A methionine in one of the target's loops lay where a strand and a helix of the binder came together, and was touched by both. The target was a type II toxin-antitoxin system VapC family toxin from Hyphomicrobiales, and the binder was a 94-residue minibinder.

Target sequence: MFNKVKSLEAQKLLKITSTLDILVGDLVMYEVLRGARDDLHARRLEKDLRCFRIEPILSPAIAQKAAENYRKLRSLGITIRKDSDILIGTFCIENGHILMHKDRDFLPMVQHLDLEDY

Starting binder: GSSSSLKIVEASFPARFREEVYRAGRELAEEIEEEYGLDVYIAASPPRKDRGGRSSVVFIFEVESDDQIEAVLEAIFRVARRLQEVVEELERAQ

In silico complex, binder last:
């Protein structure tokens, strides 16, 4: 019944998003804000981003599991070339997300780890 | 992709809307890749009791260079706008 809303047009979005909750990772905030032209522009971009909840997405537990998964694949003779792929796959495994895109780069994680895909 | 930076956006919503939201999410991922040239990964989380019976769709963006970051911000708002429209329409249909 109660909606906690914050500022201007963002308040309209937040009232609407009481059914839809959008979480944006903290690294998105870092990367967007570092691209700002100056402090004034950065503050404006921050206000835009704060329409959403900003949370850390990676954790020490996810990082530890990703490293374990990397070593497991390596012991099978498989090297994941991009750190982002092992982190993405591990994030999905640990959070119960089913990957909806069939990218060959994730196939070893589907075959040898608990990654689910469509 | 560059280093280990994960640009993740997770949209959570009532599970009864999941088929339409998953479909919209797949369409969005394709549109964003075509329009902005971003690498987009999408994942779905089925409903679970420990998450209040809610489902989610997760967008993960990878960029090849820093000059794609503005496109990521635009893509985030596009995701928010489209999914909000879908959910509002489904709520009205009840």
């Amino acid at each position: 019944m109660f909606n906690k809303v914050k500022s201007l047009e963002a308040q309209k979005l937040l009232k609407i998003t009481s059914t839809l909750d959008i979480l944006v990772g903290d690294l998105v905030m870092y990367e967007v804000l570092r691209g700002a032209r100056d402090d004034l522009h950065a503050r404006r971009l921050e206000k835009d981003l704060r329409c959403f909840r900003i949370e850390p997405i990676l954790s020490p537990a996810i990082a530890q599991k990703a490293a374990e998964n990397y070593r497991k694949l390596r012991s099978l003779g498989i090297t994941i070339r991009k750190d982002s792929d092992i982190l993405i796959g591990t994030f999905c495994i640990e959070n119960g997300h089913i990957l909806m895109h069939k990218d060959r780069d994730f196939l070893p994680m589907v075959q040898h780890l608990d990654l689910e895909d469509y | 992709g560059s280093s280990s930076s994960l640009k993740i956006v997770e949209a959570s919503f009532p599970a009864r809307f999941r088929e339409e939201v998953y479909r919209a999410g797949r369409e969005l991922a394709e549109e964003i890749e075509e329009e902005y040239g971003l690498d987009v990964y999408i994942a779905a989380s089925p409903p679970r009791k420990d998450r209040g019976g809610r489902s989610s769709v997760v967008f993960i963006f990878e960029v090849e260079s820093d000059d794609q970051i503005e496109a990521v911000l635009e893509a985030i708002f596009r995701v928010a706008r489209r999914l909000q429209e879908v959910v509002e329409e489904l709520e009205r249909a009840q």

That methionine was Met100. The binder's second strand made backbone hydrogen bonds with it and with the target's Ile98, while the first strand paired with target residues Asp21, Leu23 and Gly25. The binder's second helix lay across the target's Leu20, Val32, Leu49 and Phe52.

Nothing was measured in a lab: every structure and outcome here was computed. Each candidate carried two replacements in the binder and was compared with the current lead, initially the starting design.

## Candidate 1: positions 11 and 66

For p.Ala11Gln with p.Asp66Thr, the predicted binding verdict was strongly unfavorable. On the first strand, Ala11 had only grazed the target's Leu20, Asp21 and Ile22, whereas glutamine packed against Ile22. On the second helix, threonine escaped aspartate's like-charge encounter with the target's Glu31 but gave up the salt bridge to Arg34. Either the missing bridge or crowding at the paired strands could have been responsible.

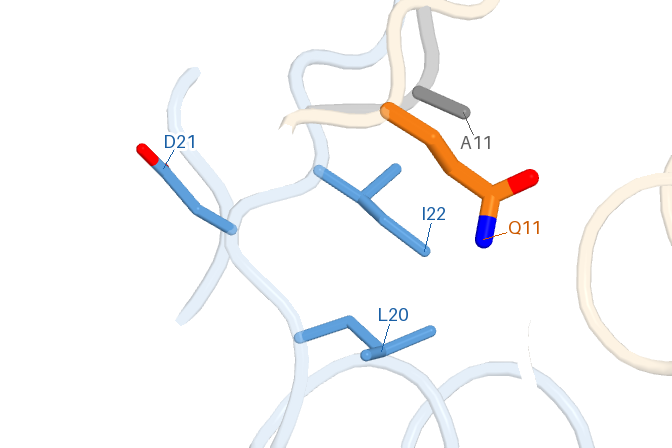
The p.Ala11Gln replacement beside target Leu20, Asp21 and Ile22, with the old side chain gray, the new one orange and target residues blue. Throughout, dashed lines are the polar contacts of just the one model drawn; a bond that most other predictions lack is treated as absent in the text.

## Candidate 2: positions 44 and 84

With p.Ala44Leu and p.Gln84Ile, the binder's modelled hold was neither tighter nor looser. Leucine preserved the second strand's backbone bond to the target's Ile98 and its packing on Met100, and also reached Tyr118. On the second helix, isoleucine kept glutamine's contact with the target's Ile16 but traded Leu20 for Leu13. The added greasy surface brought no evident benefit.

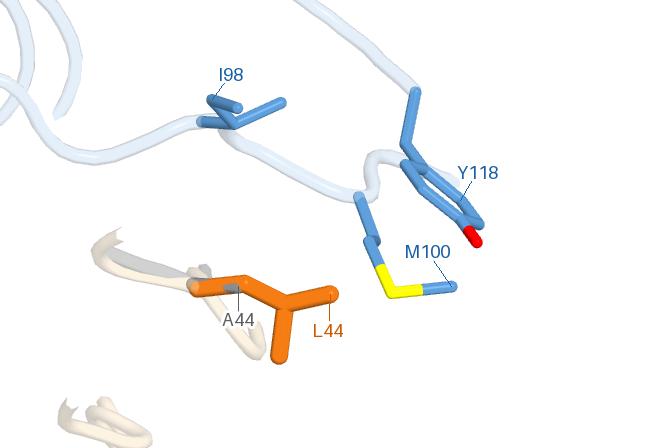
The p.Ala44Leu replacement with target Ile98, Met100 and Tyr118.

## Candidate 3: positions 4 and 8

Predicted affinity after p.Ser4Ala and p.Ile8Val stood about level with that of the current lead. Loop residue 4 went from brushing the target's Leu87 to resting on Asp83. On the first strand, valine retained isoleucine's backbone bond to the target's Gly25 and its packing on Ile57 and Phe91, suggesting that a slightly smaller hydrophobic side chain sufficed.

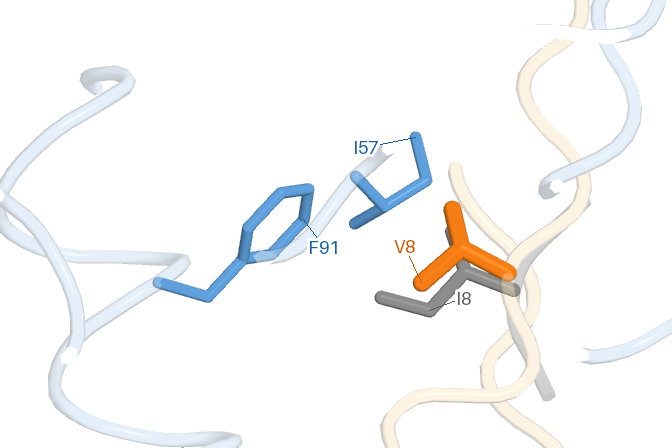
The p.Ile8Val replacement against target Ile57 and Phe91.

## Candidate 4: positions 5 and 44

Making p.Ser5Arg and p.Ala44Met left expected binding essentially unchanged. Ser5, on the first strand, had hydrogen-bonded to the target's Glu31, but arginine found no lasting partner. Methionine kept the backbone bond to the target's Ile98 and lost alanine's packing on Met100. Neither lost contact appeared essential.

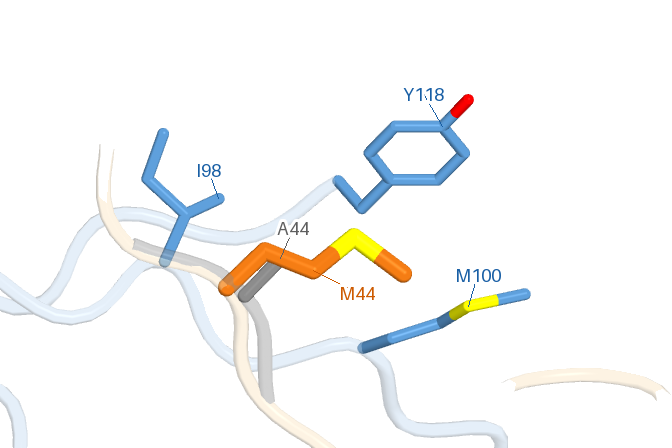
The p.Ala44Met replacement near target Ile98, Met100 and Tyr118.

## Candidate 5: positions 10 and 56

The pairing of p.Glu10Tyr and p.Ser56Thr was predicted to be strongly destabilizing for binding. Tyrosine maintained the first strand's backbone bond to the target's Leu23 and added packing on Leu23 and His97. Threonine, like serine, only skimmed that histidine from the third strand. The binder's Val9 came away from the target's Val24, but that had also happened harmlessly in candidate 3, so the contacts left the drop unexplained.

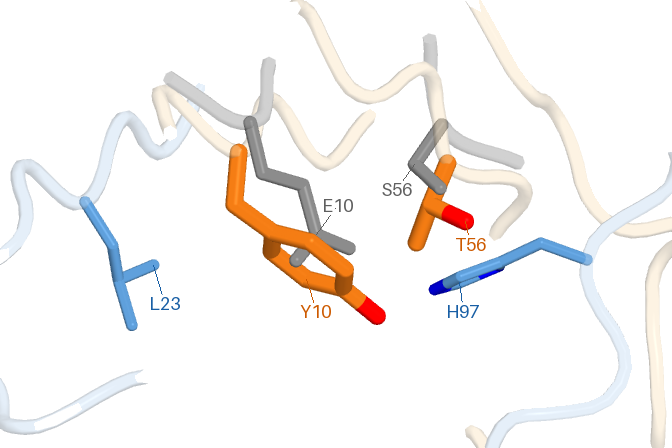
The p.Glu10Tyr and p.Ser56Thr replacements with target Leu23 and His97.

## Candidate 6: positions 22 and 43

Together, p.Tyr22Glu and p.Ala43Leu were unfavorable for modelled binding. Tyr22, on the first helix, had packed on the target's Met100, which glutamate scarcely reached. On the second strand, leucine extended alanine's contact with the target's Leu99 to Cys92 and His97. A charged side chain was probably a poor cover for methionine, though leucine may also have been too bulky.

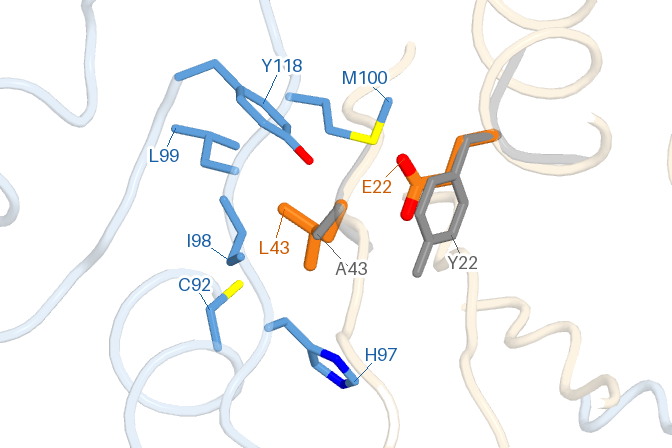
The p.Ala43Leu and p.Tyr22Glu replacements among target Cys92, His97, Leu99, Met100 and Tyr118.

## Candidate 7: positions 11 and 57

For p.Ala11Leu with p.Val57Thr, the computed verdict on binding was unfavorable. Leucine turned alanine's light touch into packing on the target's Leu20 and Ile22, but the binder's Leu83 lost its own contact with Leu20. Third-strand position 57 had no steady target contact in either form. Extra bulk at 11 may have displaced its neighbors, or threonine may have disturbed the binder's fold.

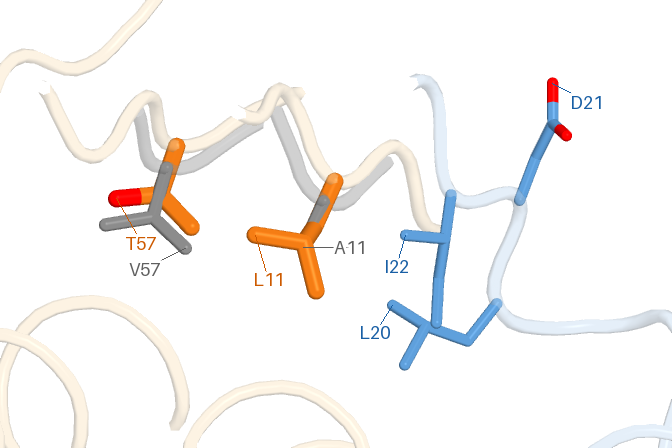
The p.Ala11Leu and p.Val57Thr replacements, shown with target Leu20, Asp21 and Ile22.

## Candidate 8: positions 11 and 44

After p.Ala11Gly and p.Ala44Met, the predicted hold was looser. Glycine grazed the same target residues as alanine, while methionine kept the backbone bond to the target's Ile98 and shifted its packing from Met100 to Tyr118. Since this methionine had been tolerated in candidate 4, glycine was the likelier cause, perhaps by making the strand too flexible.

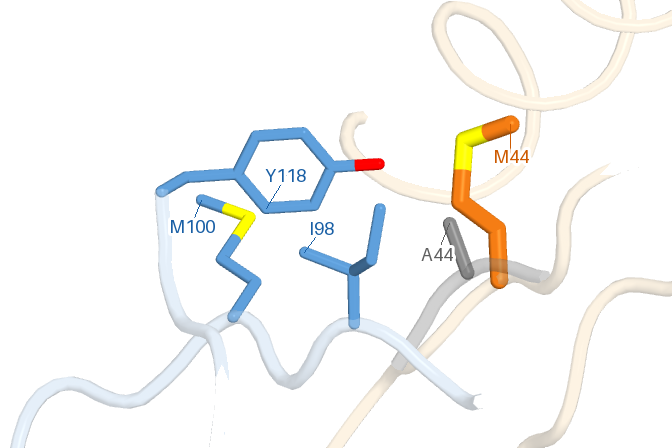
The p.Ala44Met replacement alongside target Ile98, Met100 and Tyr118.

## Candidate 9: positions 22 and 40

Modelled affinity after p.Tyr22Trp and p.Val40Thr rose above that of the current lead, and both replacements were carried forward. Tryptophan packed on the target's Met100, as tyrosine had, and also on Tyr118. On the second strand, threonine faintly touched the target's His101, where valine had had no steady contact. A broad ring suits methionine and aromatic partners, which would also fit the decline with glutamate at 22, although neither replacement was tested alone.

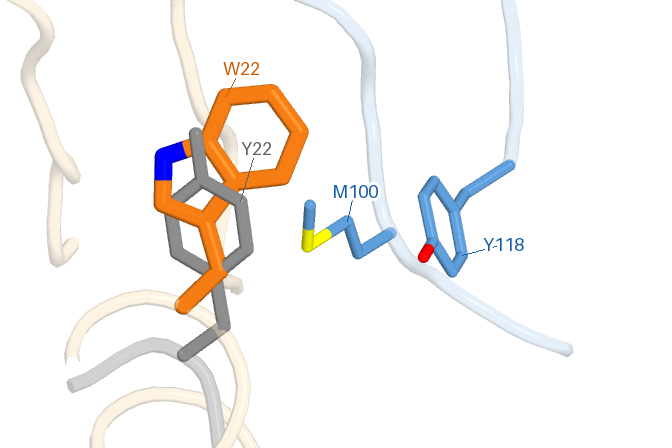
The p.Tyr22Trp replacement with target Met100 and Tyr118.

## Candidate 10: positions 41 and 45

Making p.Tyr41Phe and p.Ser45Val, both on the second strand, compromised predicted binding. Phenylalanine packed on the target's Ile88 and Phe106 just as tyrosine had, and valine matched serine's contact with His97. The binder's Val58, however, lost touch with that histidine. The branched valine may have crowded it, or tyrosine's hydroxyl may have mattered in a way the contacts did not reveal.

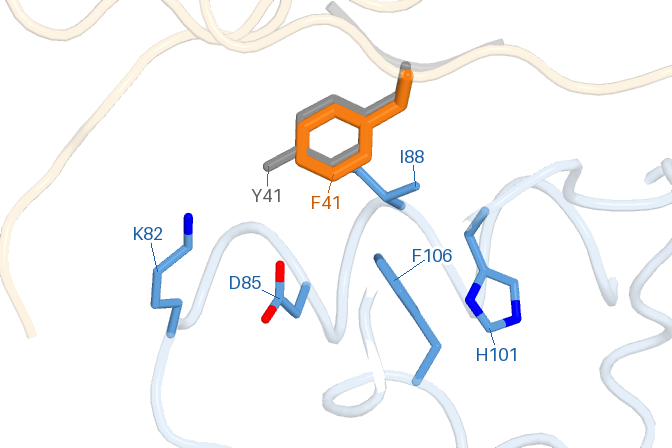
The p.Tyr41Phe replacement among target Lys82, Asp85, Ile88, His101 and Phe106.

## Candidate 11: positions 8 and 45

The combination of p.Ile8Thr and p.Ser45Arg was computed to destabilize binding severely. Threonine kept the backbone bond to the target's Gly25 but lost isoleucine's packing on Ile57, Leu58 and Phe91. Arginine, like serine, lay against the target's His97. Valine, similar in shape to threonine, had been tolerated at 8, so a hydroxyl in this oily patch was a plausible cause, though arginine may have contributed.

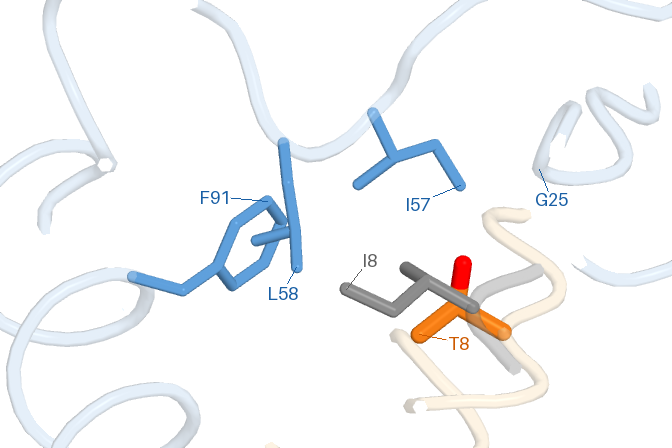
The p.Ile8Thr replacement with target Gly25, Ile57, Leu58 and Phe91.

## Candidate 12: positions 39 and 84

Together, p.Asp39Asn and p.Gln84Ala were favorable for predicted binding, and both joined the current lead. Asparagine removed a loop charge and brushed the target's Lys82, where aspartate had had no lasting partner. Alanine exchanged glutamine's contact with the target's Ile16 for Leu13 and Leu14. Further along the same helix, the binder's Glu70 and Phe77 engaged the target's N-terminus. The helix may have settled differently, but isoleucine at 84 had brought no gain earlier, and the credit could not be divided.

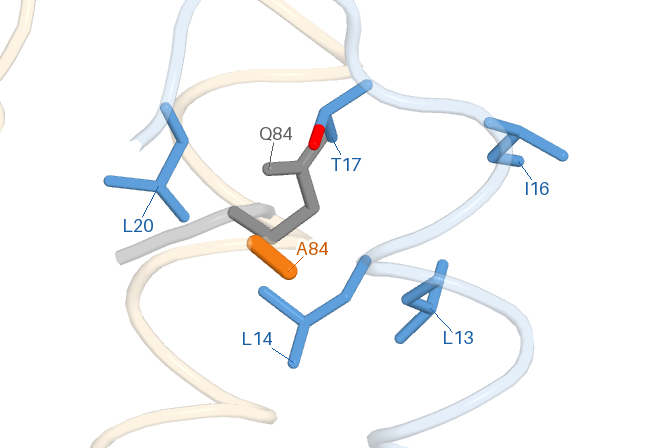
The p.Gln84Ala replacement near target Leu13, Leu14, Ile16, Thr17 and Leu20.

## Candidate 13: positions 46 and 85

For p.Pro46Phe with p.Glu85Pro, the modelled binding verdict was unfavorable. In the loop after the second strand, phenylalanine left proline's place on the target's Ile98 for Tyr118, and the binder's Ala44 lost its packing on Met100. Pro85 touched the target's Leu13 as glutamate had. The loop may have needed proline's rigidity, while proline within a helix tends to disrupt it.

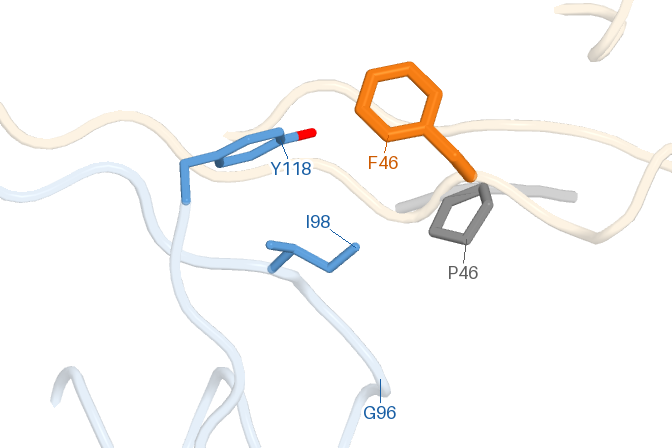
The p.Pro46Phe replacement with target Gly96, Ile98 and Tyr118.

## Candidate 14: positions 17 and 70

With p.Phe17Lys and p.Glu70Lys, the expected hold became looser. Phe17, on the first helix, had only skimmed the target's Thr19, while Glu70 had hydrogen-bonded to the backbone of the target's Met1 and Phe2. Neither lysine made a steady contact. Losing those bonds with nothing in return may have hurt, as might removing a ring that possibly supported the binder's fold.

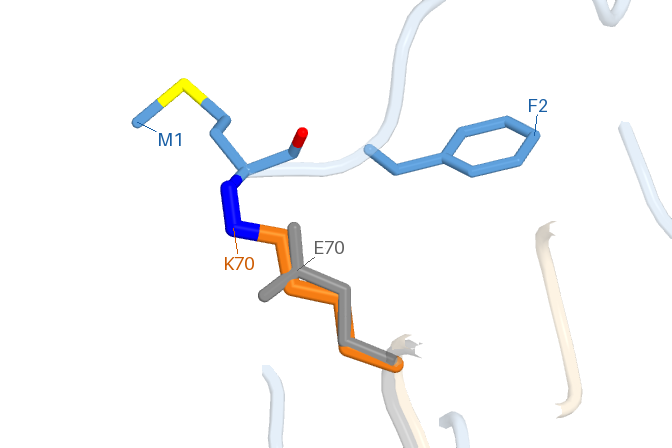
The p.Glu70Lys replacement near target Met1 and Phe2.

## Candidate 15: positions 70 and 84

Computed affinity after p.Glu70Trp and p.Ala84Ile stood roughly level with that of the current lead. Tryptophan also gave up the bonds to the target's N-terminus but, unlike lysine, found new packing on Gly35 and Leu45, which may have compensated. Isoleucine touched the target's Leu13 and Leu14 as alanine had, suggesting that smallness was not required at 84.

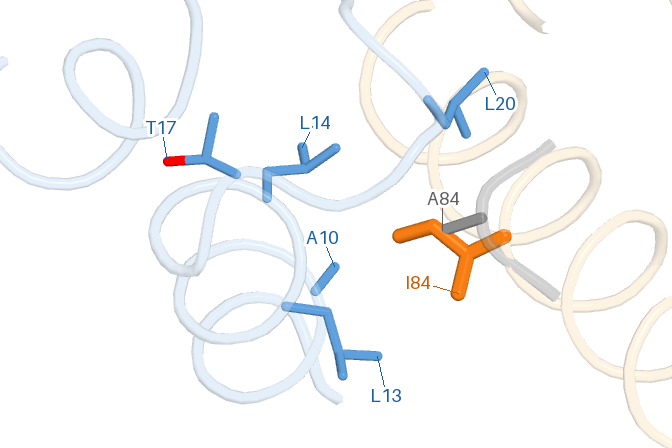
The p.Ala84Ile replacement with target Ala10, Leu13, Leu14, Thr17 and Leu20.

## Candidate 16: positions 66 and 85

Making p.Asp66Glu and p.Glu85Phe left predicted binding much as it was. Glu66 preserved aspartate's salt bridge to the target's Arg34, which threonine had lost, and avoided the close approach to Glu31. Phe85 only grazed the target's Leu13, where glutamate had packed. Either acid seemed adequate at 66.

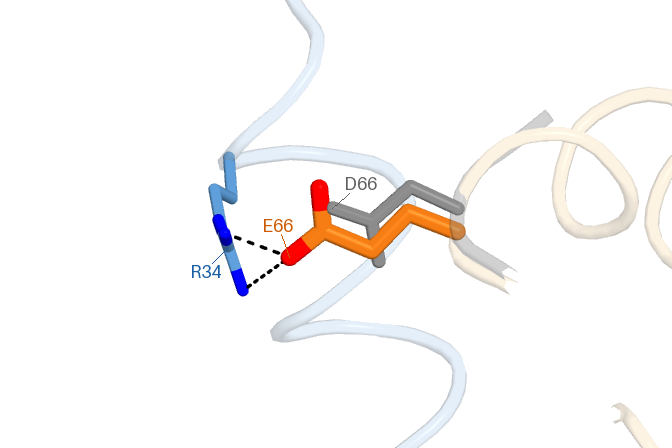
The p.Asp66Glu replacement facing target Arg34.

## What the predictions favored

The best design was candidate 12, carrying p.Tyr22Trp, p.Asp39Asn, p.Val40Thr and p.Gln84Ala. Its predicted binding was far better than that of the start, and its interface was modelled with confidence.

Final binder: GSSSSLKIVEASFPARFREEVWRAGRELAEEIEEEYGLNTYIAASPPRKDRGGRSSVVFIFEVESDDQIEAVLEAIFRVARRLAEVVEELERAQ

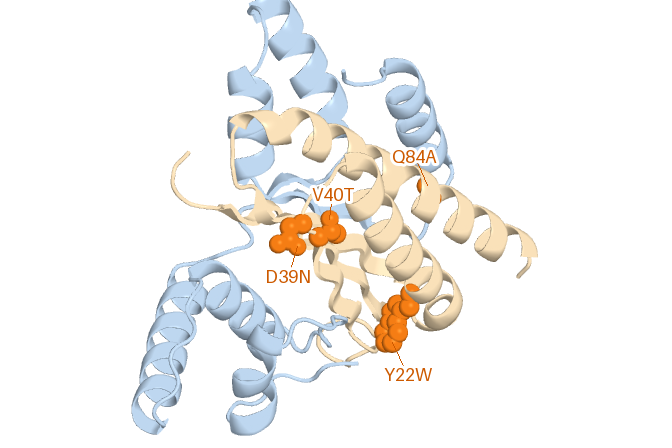
The whole final complex, with the target pale blue, the binder pale orange and side chains that differ from the start as orange spheres.

Because replacements came in pairs, preferences at single positions remained inferences. The predictions favored a binder that paired backbones with the target at Asp21, Leu23 and Gly25 and at Ile98 and Met100, with its second helix laying Leu73, Ile76 and Phe77 on a hydrophobic surface that included the target's Leu49 and Phe52.

On the binder, they favored isoleucine or valine at 8 against the target's Ile57 and Phe91, a large aromatic at 22 over Met100, and an acid at 66 facing Arg34. Binder position 70 did best with a side chain that reached the target, and 84 accepted alanine or isoleucine, while 44 tolerated larger hydrophobic residues.

They favored keeping the binder's Glu10, Ala11, Tyr41, Ala43, Ser45 and Pro46, and avoiding a polar residue at 8, a negative charge at 22, proline in the second helix, and glycine or extra bulk at 11.